# Mutating a nanobody against a bacterial nucleoside phosphorylase

The surface in question is mostly beta strand, with a few adjoining loops, on a bacterial pyrimidine/purine nucleoside phosphorylase. It offers a binder aromatic side chains, small polar groups and stretches of backbone.

Target sequence: MIAVNEYFGGSVMSLGYTTAAGKSSVGVINEGEFEFGTSQHETMTLVEGQLEVLLPEAEAWQTYGPGEAFEVPAGASFQVKATAPVAYLCQYR

Starting nanobody (VHH): QVQLQESGGGLVQAGGSLRLSCAASGYIFSILNMGWYRQAPGKEREFVAAILDSGSTNYADSVKGRFTISRDNAKNTVYLQMNSLKPEDTAVYYCAAWLNDYPGELYWGQGTQVTVSS

The two are predicted to dock like this:
């Protein structure tokens, strides 16, 4: 029912779950640089820490902190950079 | 491990066409999402097009109407048909694959050069 997910050799870990509104995950991105592909539209909200993000077709990296969110369309990808661990909520709607 | 091999790059005049291919192995192709990305010298790698395992597609605005992504699950291959090529399409083109995961980890090919001369 609650899924435990491991990515990038344990550098990103999440707990996946389903609500009436759709799938969600909460997770931690450790220090590092990663690129994620999407299969559904996503909204990622930062809970703790600071994340630099390069969105699809963006010209520049943008920094997000706690309470801030960004969206990524389905069938795309985005890059992230973290200098310390970052906690997030991701909603797939 | 997913292994991806691109082919079909080359030199073409502006207004011309190329078709890129990417053969995938090491995983069940029909459940992979596939995409094409490109990187010009001195720039970040950018998204070009994707085709999901469902067959749904997405394109960067700069290529809509000119590029078409397709897949042949029997041949474990994804294609990028590039028409009406412009000099600004010059880049190394990379094939990518990812699963329907949360997040989806990307696997990359080696890249194939596309050069569009004016």
């Amino acid at each position: 029912m609650i899924a435990v997910n491991e990515y990038f050799g344990g550098s990103v870990m999440s707990l996946g779950y389903t609500t009436a509104a759709g799938k969600s995950s909460v997770g931690v991105i450790n220090e590092g640089e990663f690129e994620f592909g999407t299969s559904q539209h996503e909204t990622m909200t930062l809970v703790e820490g600071q994340l630099e993000v390069l969105l699809p077709e963006a010209e520049a990296w943008q920094t997000y902190g706690p309470g801030e969110a960004f969206e990524v369309p389905a069938g795309a990808s985005f890059q992230v950079k973290a200098t310390a661990p970052v906690a997030y909520l991701c909603q797939y709607r | 491990q997913v292994q991806l091999q691109e082919s079909g790059g080359g030199l073409v005049q502006a207004g011309g066409s190329l078709r890129l291919s990417c053969a995938a192995s090491g995983y069940i192709f029909s459940i992979l999402n596939m995409g094409w990305y490109r990187q010009a010298p001195g720039k970040e790698r950018e998204f070009v097009a994707a085709i999901l395992d469902s067959g749904s597609t997405n394109y960067a605005d700069s290529v809509k109407g000119r590029f078409t992504i397709s897949r042949d699950n029997a041949k474990n291959t994804v294609y990028l048909q590039m028409n009406s090529l412009k000099p600004e399409d010059t880049a190394v083109y990379y094939c990518a694959a990812w699963l329907n995961d949360y997040p989806g980890e990307l696997y990359w090919g080696q890249g194939t050069q596309v050069t569009v001369s004016s």

Residues are numbered sequentially along each chain, not by an antibody scheme. All structures and binding effects here come from calculation, not experiment. Each candidate is built on and compared with the best design so far, called the reference. Mutations are always in the nanobody.

## P103W and G104L

Pro103 and Gly104 sit in CDR3. The starting design has no reliable pose, so neither has assignable contacts. With tryptophan and leucine here, the candidate is predicted to bind worse. Its placement is also uncertain, leaving no structural explanation.

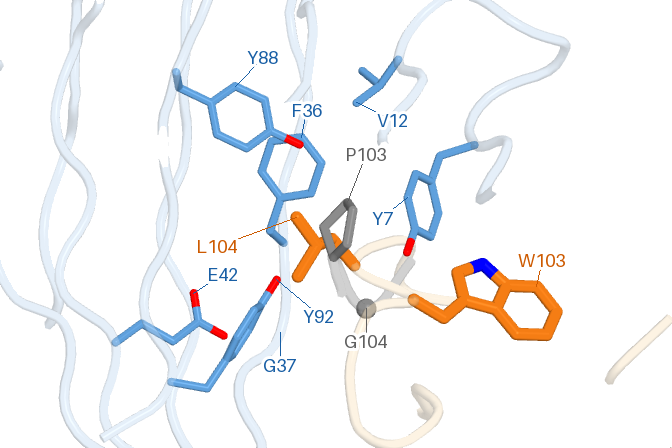
P103W and G104L near target Tyr7, Phe36 and Gly37, with old side chains gray, new ones orange and target residues blue. Throughout, dashed lines are the polar contacts of just the one model drawn; the discussion ignores those that don't recur across predictions.

## P103R and L106T

This candidate puts a positive charge at 103 and a small polar residue in place of CDR3's Leu106, again with no known contacts to lose. The calculation disfavors it. No dependable pose emerges to show why.

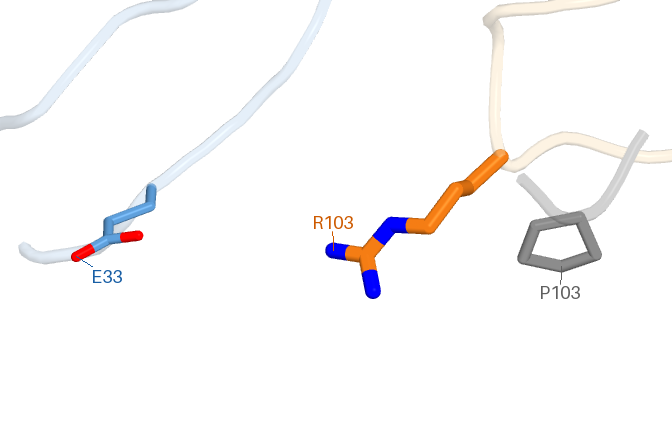
P103R near target Glu33, with the old binder laid onto the new pose.

## L52S and N100Y

Leu52 in CDR2 shrinks to serine, and Asn100 in CDR3 grows to tyrosine. Neither original residue can yet be placed on the target. By the model, this pair is less likely to bind. The pose stays unresolved, and the starting design remains the reference.

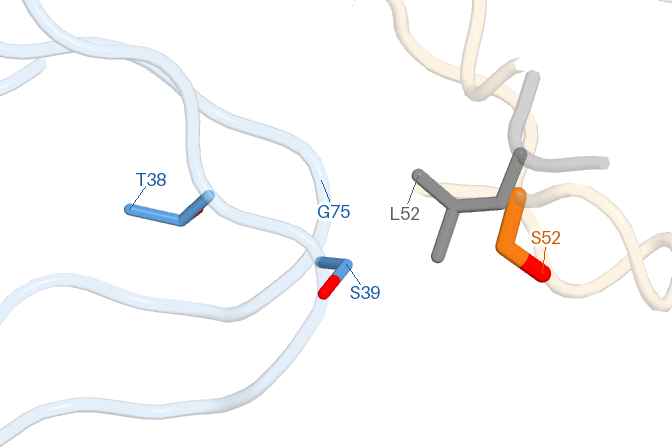
L52S with target Thr38, Ser39 and Gly75.

## Y59W and N100T

Tyr59 in CDR2 becomes tryptophan and Asn100 becomes threonine, both from a design without defined contacts. The candidate is predicted to bind better and becomes the reference.

Now there is a credible pose. The backbone of Thr100 hydrogen-bonds to target Ser39, while Trp59 only grazes target Glu57. Threonine's branched side chain may help settle CDR3, but the two mutations cannot be credited separately.

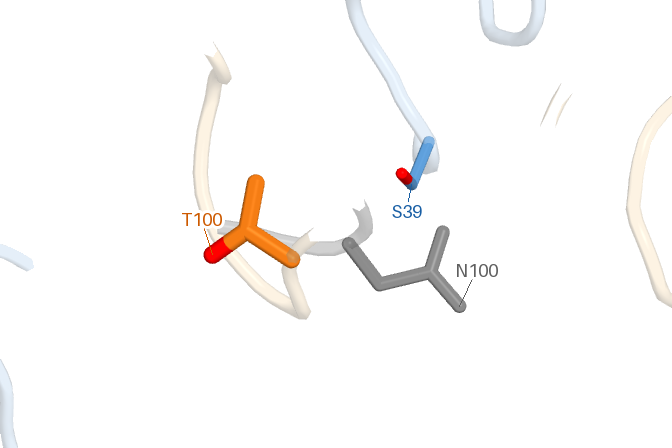
N100T beside target Ser39.

## A50Y, W98N and L106Y

Ala50 in CDR2 rests on target Gly75. In CDR3, Trp98 covers target Gly37, Thr38 and Gly75 and hydrogen-bonds to the Thr38 backbone, while Leu106 lies against Glu35, Phe36, Gly37 and Ser77. Changing all three is predicted to be very damaging.

The pose is no longer reliable. Glycines let a partner approach closely, so the tyrosines may crowd this surface, and asparagine cannot cover it as tryptophan does.

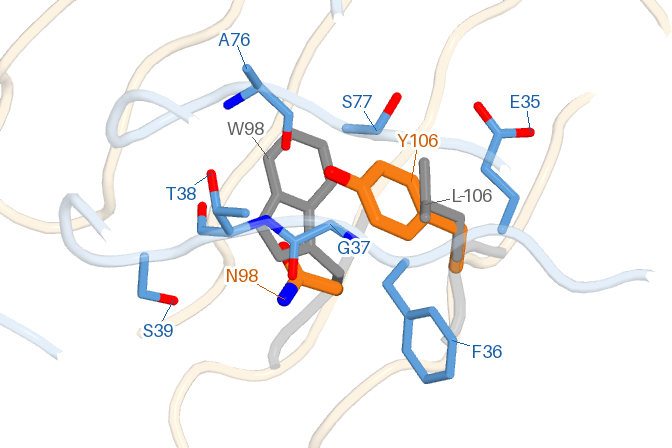
W98N and L106Y laid onto the earlier pose, along target Glu35 through Ser39.

## W98T and P103I

Trp98 is replaced again, together with Pro103, which contacts target Phe36 and Tyr92 and hydrogen-bonds through its backbone to Tyr7. The calculation disfavors the pair, and the binder loses its defined placement. Both Trp98 replacements remove a broad ring and its hydrogen-bond donor, a plausible shared cause, though neither is tested alone.

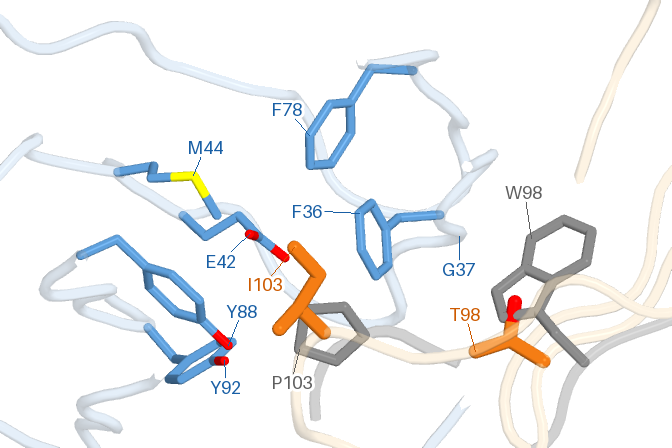
P103I and W98T with target Phe36, Gly37, Met44 and Phe78.

## N33P and E105R

Asn33 in CDR1 hydrogen-bonds to target Ser39. Glu105 in CDR3 lies against target Phe8 and bonds to its backbone. Predicted binding is worse with these substitutions, and the pose becomes uncertain. Proline lacks asparagine's side-chain amide and arginine reverses glutamate's charge, so both polar anchors may be lost.

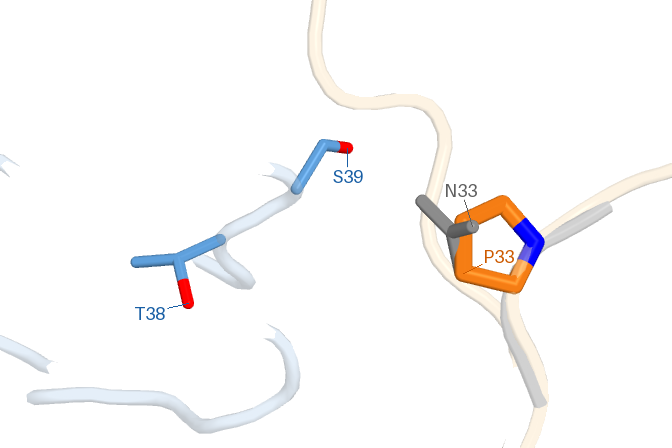
N33P laid onto the earlier pose, beside target Thr38 and Ser39.

## Y102V and P103Q

Tyr102 in CDR3 spreads over target Asn5, Gly16, Ser25 and Tyr92, next to Pro103 on Phe36 and Tyr92. The double mutation is predicted to be tolerated, with no clear gain, so the reference stays.

Val102 meets target Lys23 and Tyr92, and Gln103 hydrogen-bonds to Glu42 and touches Tyr92. The binder's backbone at 101 and 102 also bonds to target Ser39. These new polar contacts may offset the lost ring and the lost bond to Tyr7.

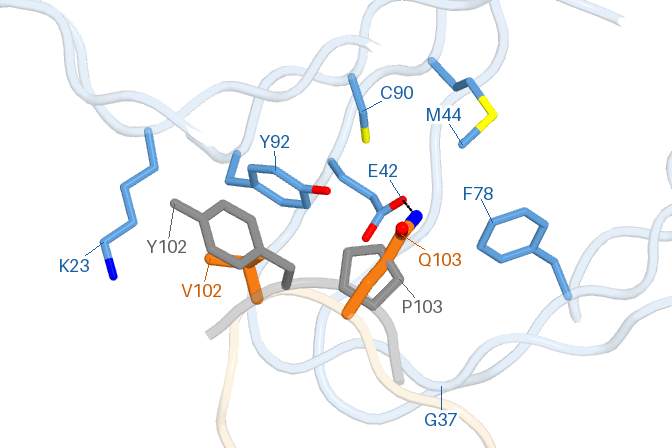
Y102V and P103Q with target Lys23, Glu42 and Tyr92.

## P103L

Here only Pro103 changes, at its site by target Tyr7, Phe36 and Tyr92. Leucine is strongly favored by the calculation and is carried forward.

Leu103 keeps the backbone bond to target Tyr7 and nestles among Tyr7, Phe36, Met44 and Phe78. It probably fills a hydrophobic pocket that proline is too short to reach into. The predicted gain comes despite lost contacts between position 103 and target Tyr92, and between Leu106 and target Ser77.

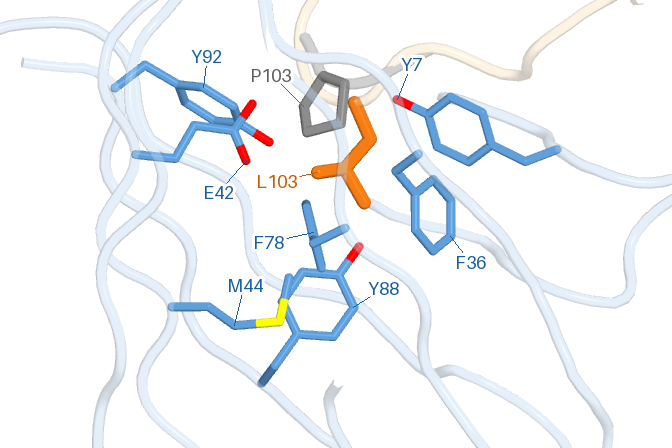
P103L among target Tyr7, Phe36, Met44 and Phe78.

## N33E

Asn33, the hydrogen-bond partner of target Ser39, becomes glutamate. This one mutation makes the nanobody much less likely to bind, by the model, and no trustworthy pose remains. The site seems to need asparagine's short, neutral amide. Glutamate is longer, charged and costly to shield from water.

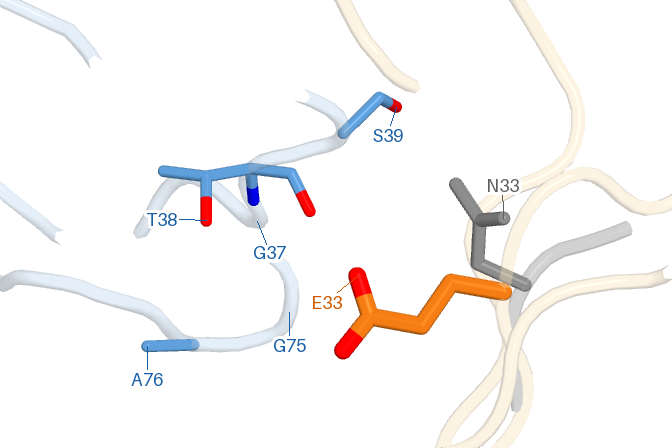
N33E laid onto the earlier pose, near target Thr38, Ser39 and Gly75.

## Y102A and L103F

In this reference, Tyr102 covers target Asn5, Gly16, Lys23, Ser24 and Tyr92, and Leu103 occupies the pocket. Alanine and phenylalanine together are predicted to bind far worse.

Ala102 retains only target Tyr92. Phe103 keeps Tyr7 and Phe36 but trades Met44 and Phe78 for Glu42, Tyr88, Cys90 and Tyr92, suggesting that the ring sits differently from leucine. Binder Asp101 also loses its salt bridge to target Lys23, and binder Asn58 its bond to the Gly75 backbone. Leu106 regains target Ser77, apparently little compensation.

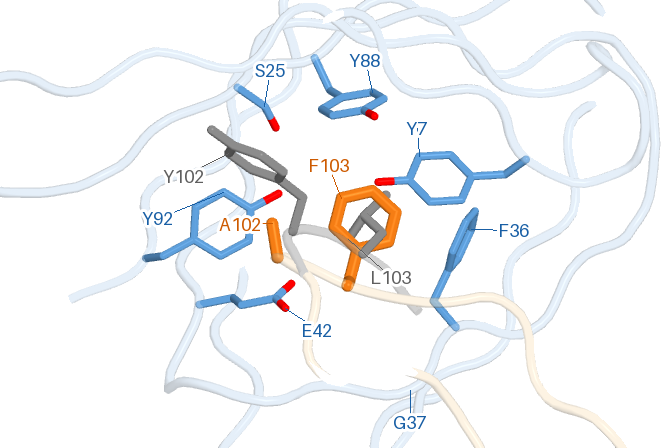
L103F and Y102A with target Tyr7, Phe36, Tyr88 and Tyr92.

## N33L and L103N

These mutations exchange the chemistry of Asn33, bonded to target Ser39, and Leu103, seated by Phe36 and Met44. The swap is predicted to be severely damaging and leaves the pose undefined. Leucine's side chain cannot hydrogen-bond, and asparagine is a poor filler for a greasy pocket, so both may contribute.

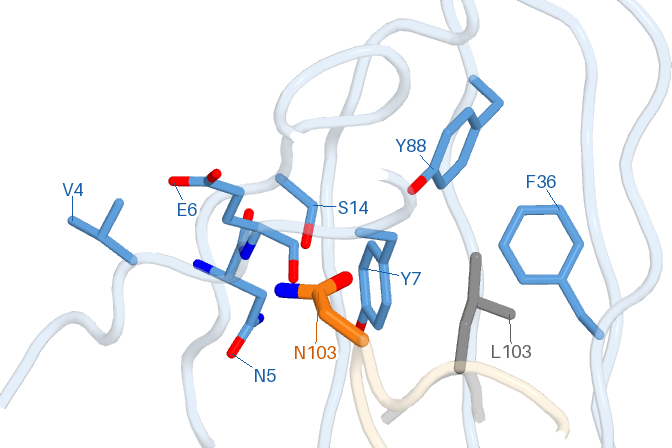
L103N laid onto the earlier pose, near target Asn5, Tyr7 and Phe36.

## L52P and D101F

Leu52 leans on target Ser39 and Gly75, and Asp101 in CDR3 pairs with target Lys23. The calculation strongly disfavors replacing them with proline and phenylalanine. Without a reliable pose the cause is uncertain, but proline could distort CDR2, and phenylalanine cannot form the salt bridge.

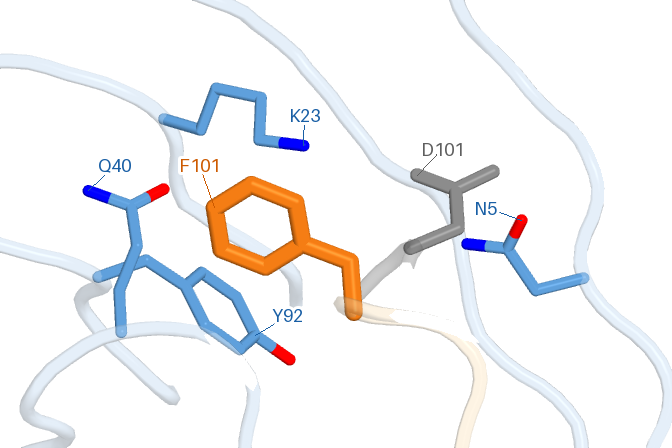
D101F laid onto the earlier pose, near target Lys23, Gln40 and Tyr92.

## L52I and E105S

Leu52, on target Ser39 and Gly75, becomes its isomer, while Glu105 on target Phe8 becomes serine. The result is predicted to bind worse.

Ile52 keeps Ser39 but misses Gly75. Ser105 merely brushes target Tyr7 and Phe8, probably too short to make glutamate's hydrogen bond. Binder Asp61 also loses a backbone bond to target Glu57, although Leu106 picks up Ser77.

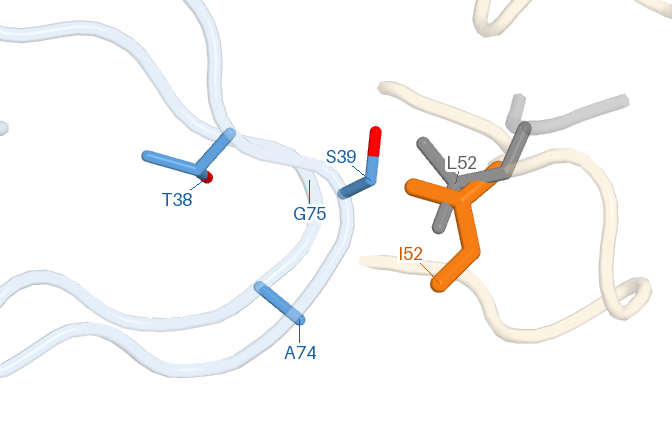
L52I with target Ser39, Ala74 and Gly75.

## N58T, T100F and E105F

Asn58 in CDR2 bonds to the backbone of target Gly75, Thr100 rests against Ser39, and Glu105 holds the Phe8 backbone. By the model, this triple mutant is far less likely to bind, and its placement is unclear. Removing hydrogen-bond partners while adding two bulky rings could account for that.

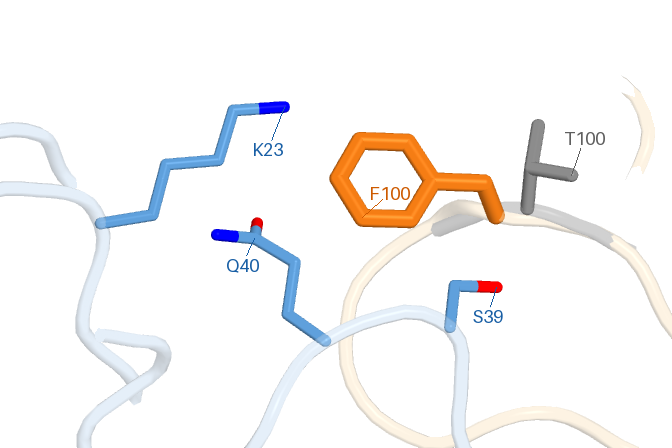
T100F near target Lys23, Ser39 and Gln40.

## L52I and G104F

The substitution of Leu52, on target Ser39 and Gly75, now comes with one at Gly104, which bonds backbone to backbone with target Gly37. A large loss in binding is predicted, with no settled pose. Since Ile52 allowed a pose earlier, Phe104 is the likelier problem: two closely paired backbones may leave no room for a ring.

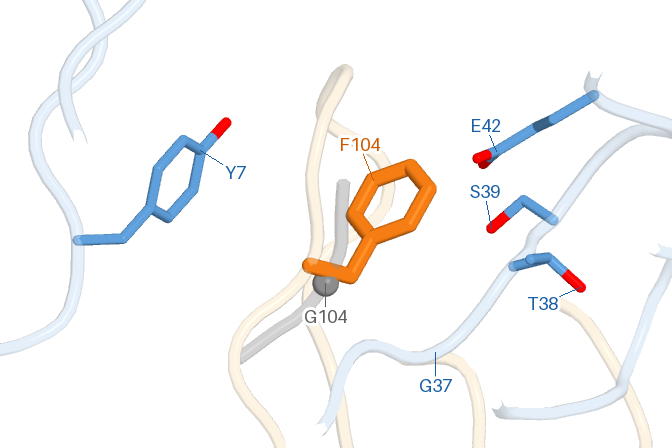
G104F with target Tyr7, Gly37 and Thr38.

## W59Y, T100D and L106I

Trp59, which skims target Glu57, returns to tyrosine. Thr100 on target Ser39 becomes aspartate, and Leu106 on Glu35, Phe36 and Gly37 becomes isoleucine. The combination is predicted to be advantageous, and all three mutations enter the reference.

Asp100 hydrogen-bonds to target Ser39, while Tyr59 and Ile106 keep their predecessors' contacts. The new bond is a plausible contributor, though not isolated. Binder Asp101 loses its salt bridge to target Lys23, so that pairing appears dispensable.

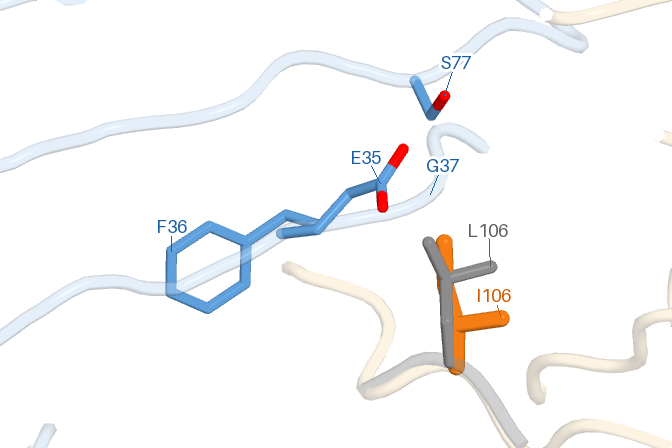
L106I against target Glu35, Phe36, Gly37 and Ser77.

## N58Q and Y102W

Both residues grow: Asn58, bonded to the target's Gly75 backbone, and Tyr102, lying over Asn5, Gly16, Lys23, Ser24 and Tyr92. The calculation heavily disfavors this candidate.

Gln58 shifts its bond to target Ala74, and Trp102 adds target Ala3 and Tyr17. Binder Trp108 gains target Glu35, while Leu52 slips off Ser39. The larger side chains may displace the binder, but the contacts do not clearly explain so large a drop.

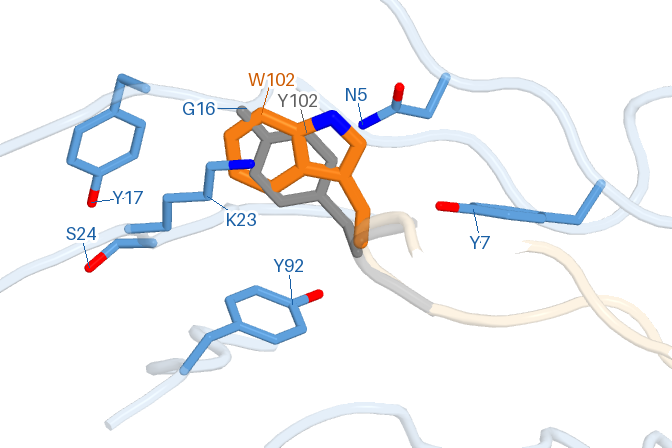
Y102W with target Asn5, Gly16, Tyr17, Lys23 and Tyr92.

## I28P and S56D

Neither Ile28 in CDR1 nor Ser56 in CDR2 makes a lasting target contact. Their replacement is predicted to improve binding, and both mutations are kept. Pro28 and Asp56 make no steady contact either, so the interface offers no explanation. An effect on loop shape is possible.

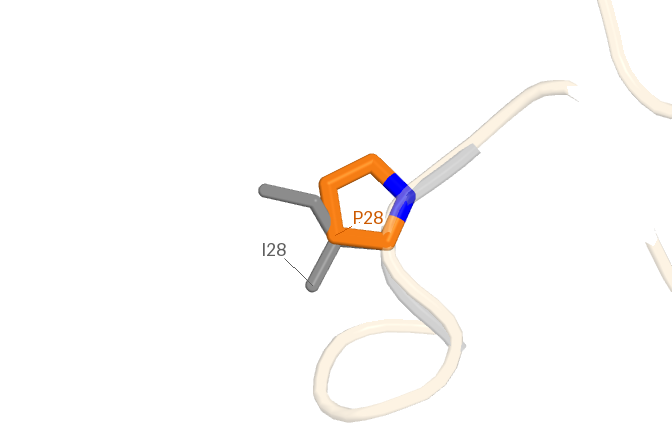
I28P, with no target residue close enough to be drawn.

## The resulting design

That candidate is the best overall. It carries I28P, S56D, N100D, P103L and L106I, has a well-defined modelled interface, and is predicted to bind far better than the start.

Final sequence: QVQLQESGGGLVQAGGSLRLSCAASGYPFSILNMGWYRQAPGKEREFVAAILDSGDTNYADSVKGRFTISRDNAKNTVYLQMNSLKPEDTAVYYCAAWLDDYLGEIYWGQGTQVTVSS

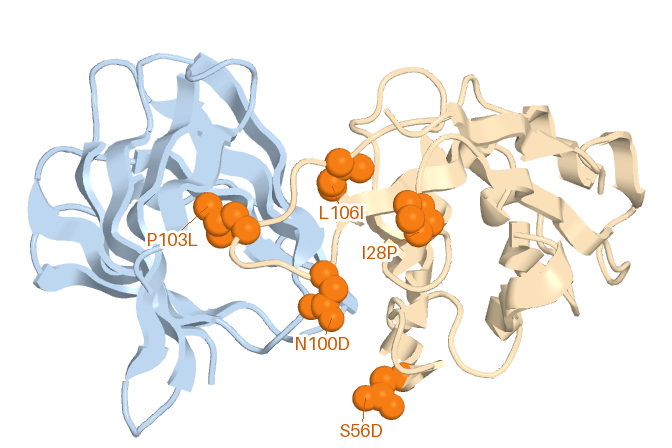
The whole final complex, with the target pale blue, the binder pale orange and side chains that differ from the start as orange spheres.

## What this target wants

The predictions favor a CDR3 laid along target Glu35 through Thr38. The clearest preference is for leucine at binder position 103, against target Tyr7, Phe36 and Met44. Around it, the favored design has Trp98's broad ring over Gly37 and Thr38, Gly104 pairing with the Gly37 backbone, Glu105 reaching the Phe8 backbone, and an aliphatic residue at 106. Tyr102 covers the patch by target Tyr92, although valine is tolerated there alongside Gln103.

Outside CDR3, the model favors Asn33's small, neutral amide at target Ser39. Binder Ala50, Leu52 and Asn58 surround target Gly75, and framework Tyr37 bonds to target Ser77. A small polar residue suits position 100, though Asp100's bond to Ser39 is not a steady feature of the final model.

The calculations argue against glutamate at 33, and, less directly because the mutations came in groups, against shrinking Trp98, adding bulk at 104 or replacing Glu105. They favor close fit and well-placed hydrogen bonds over larger side chains that simply touch more of the target.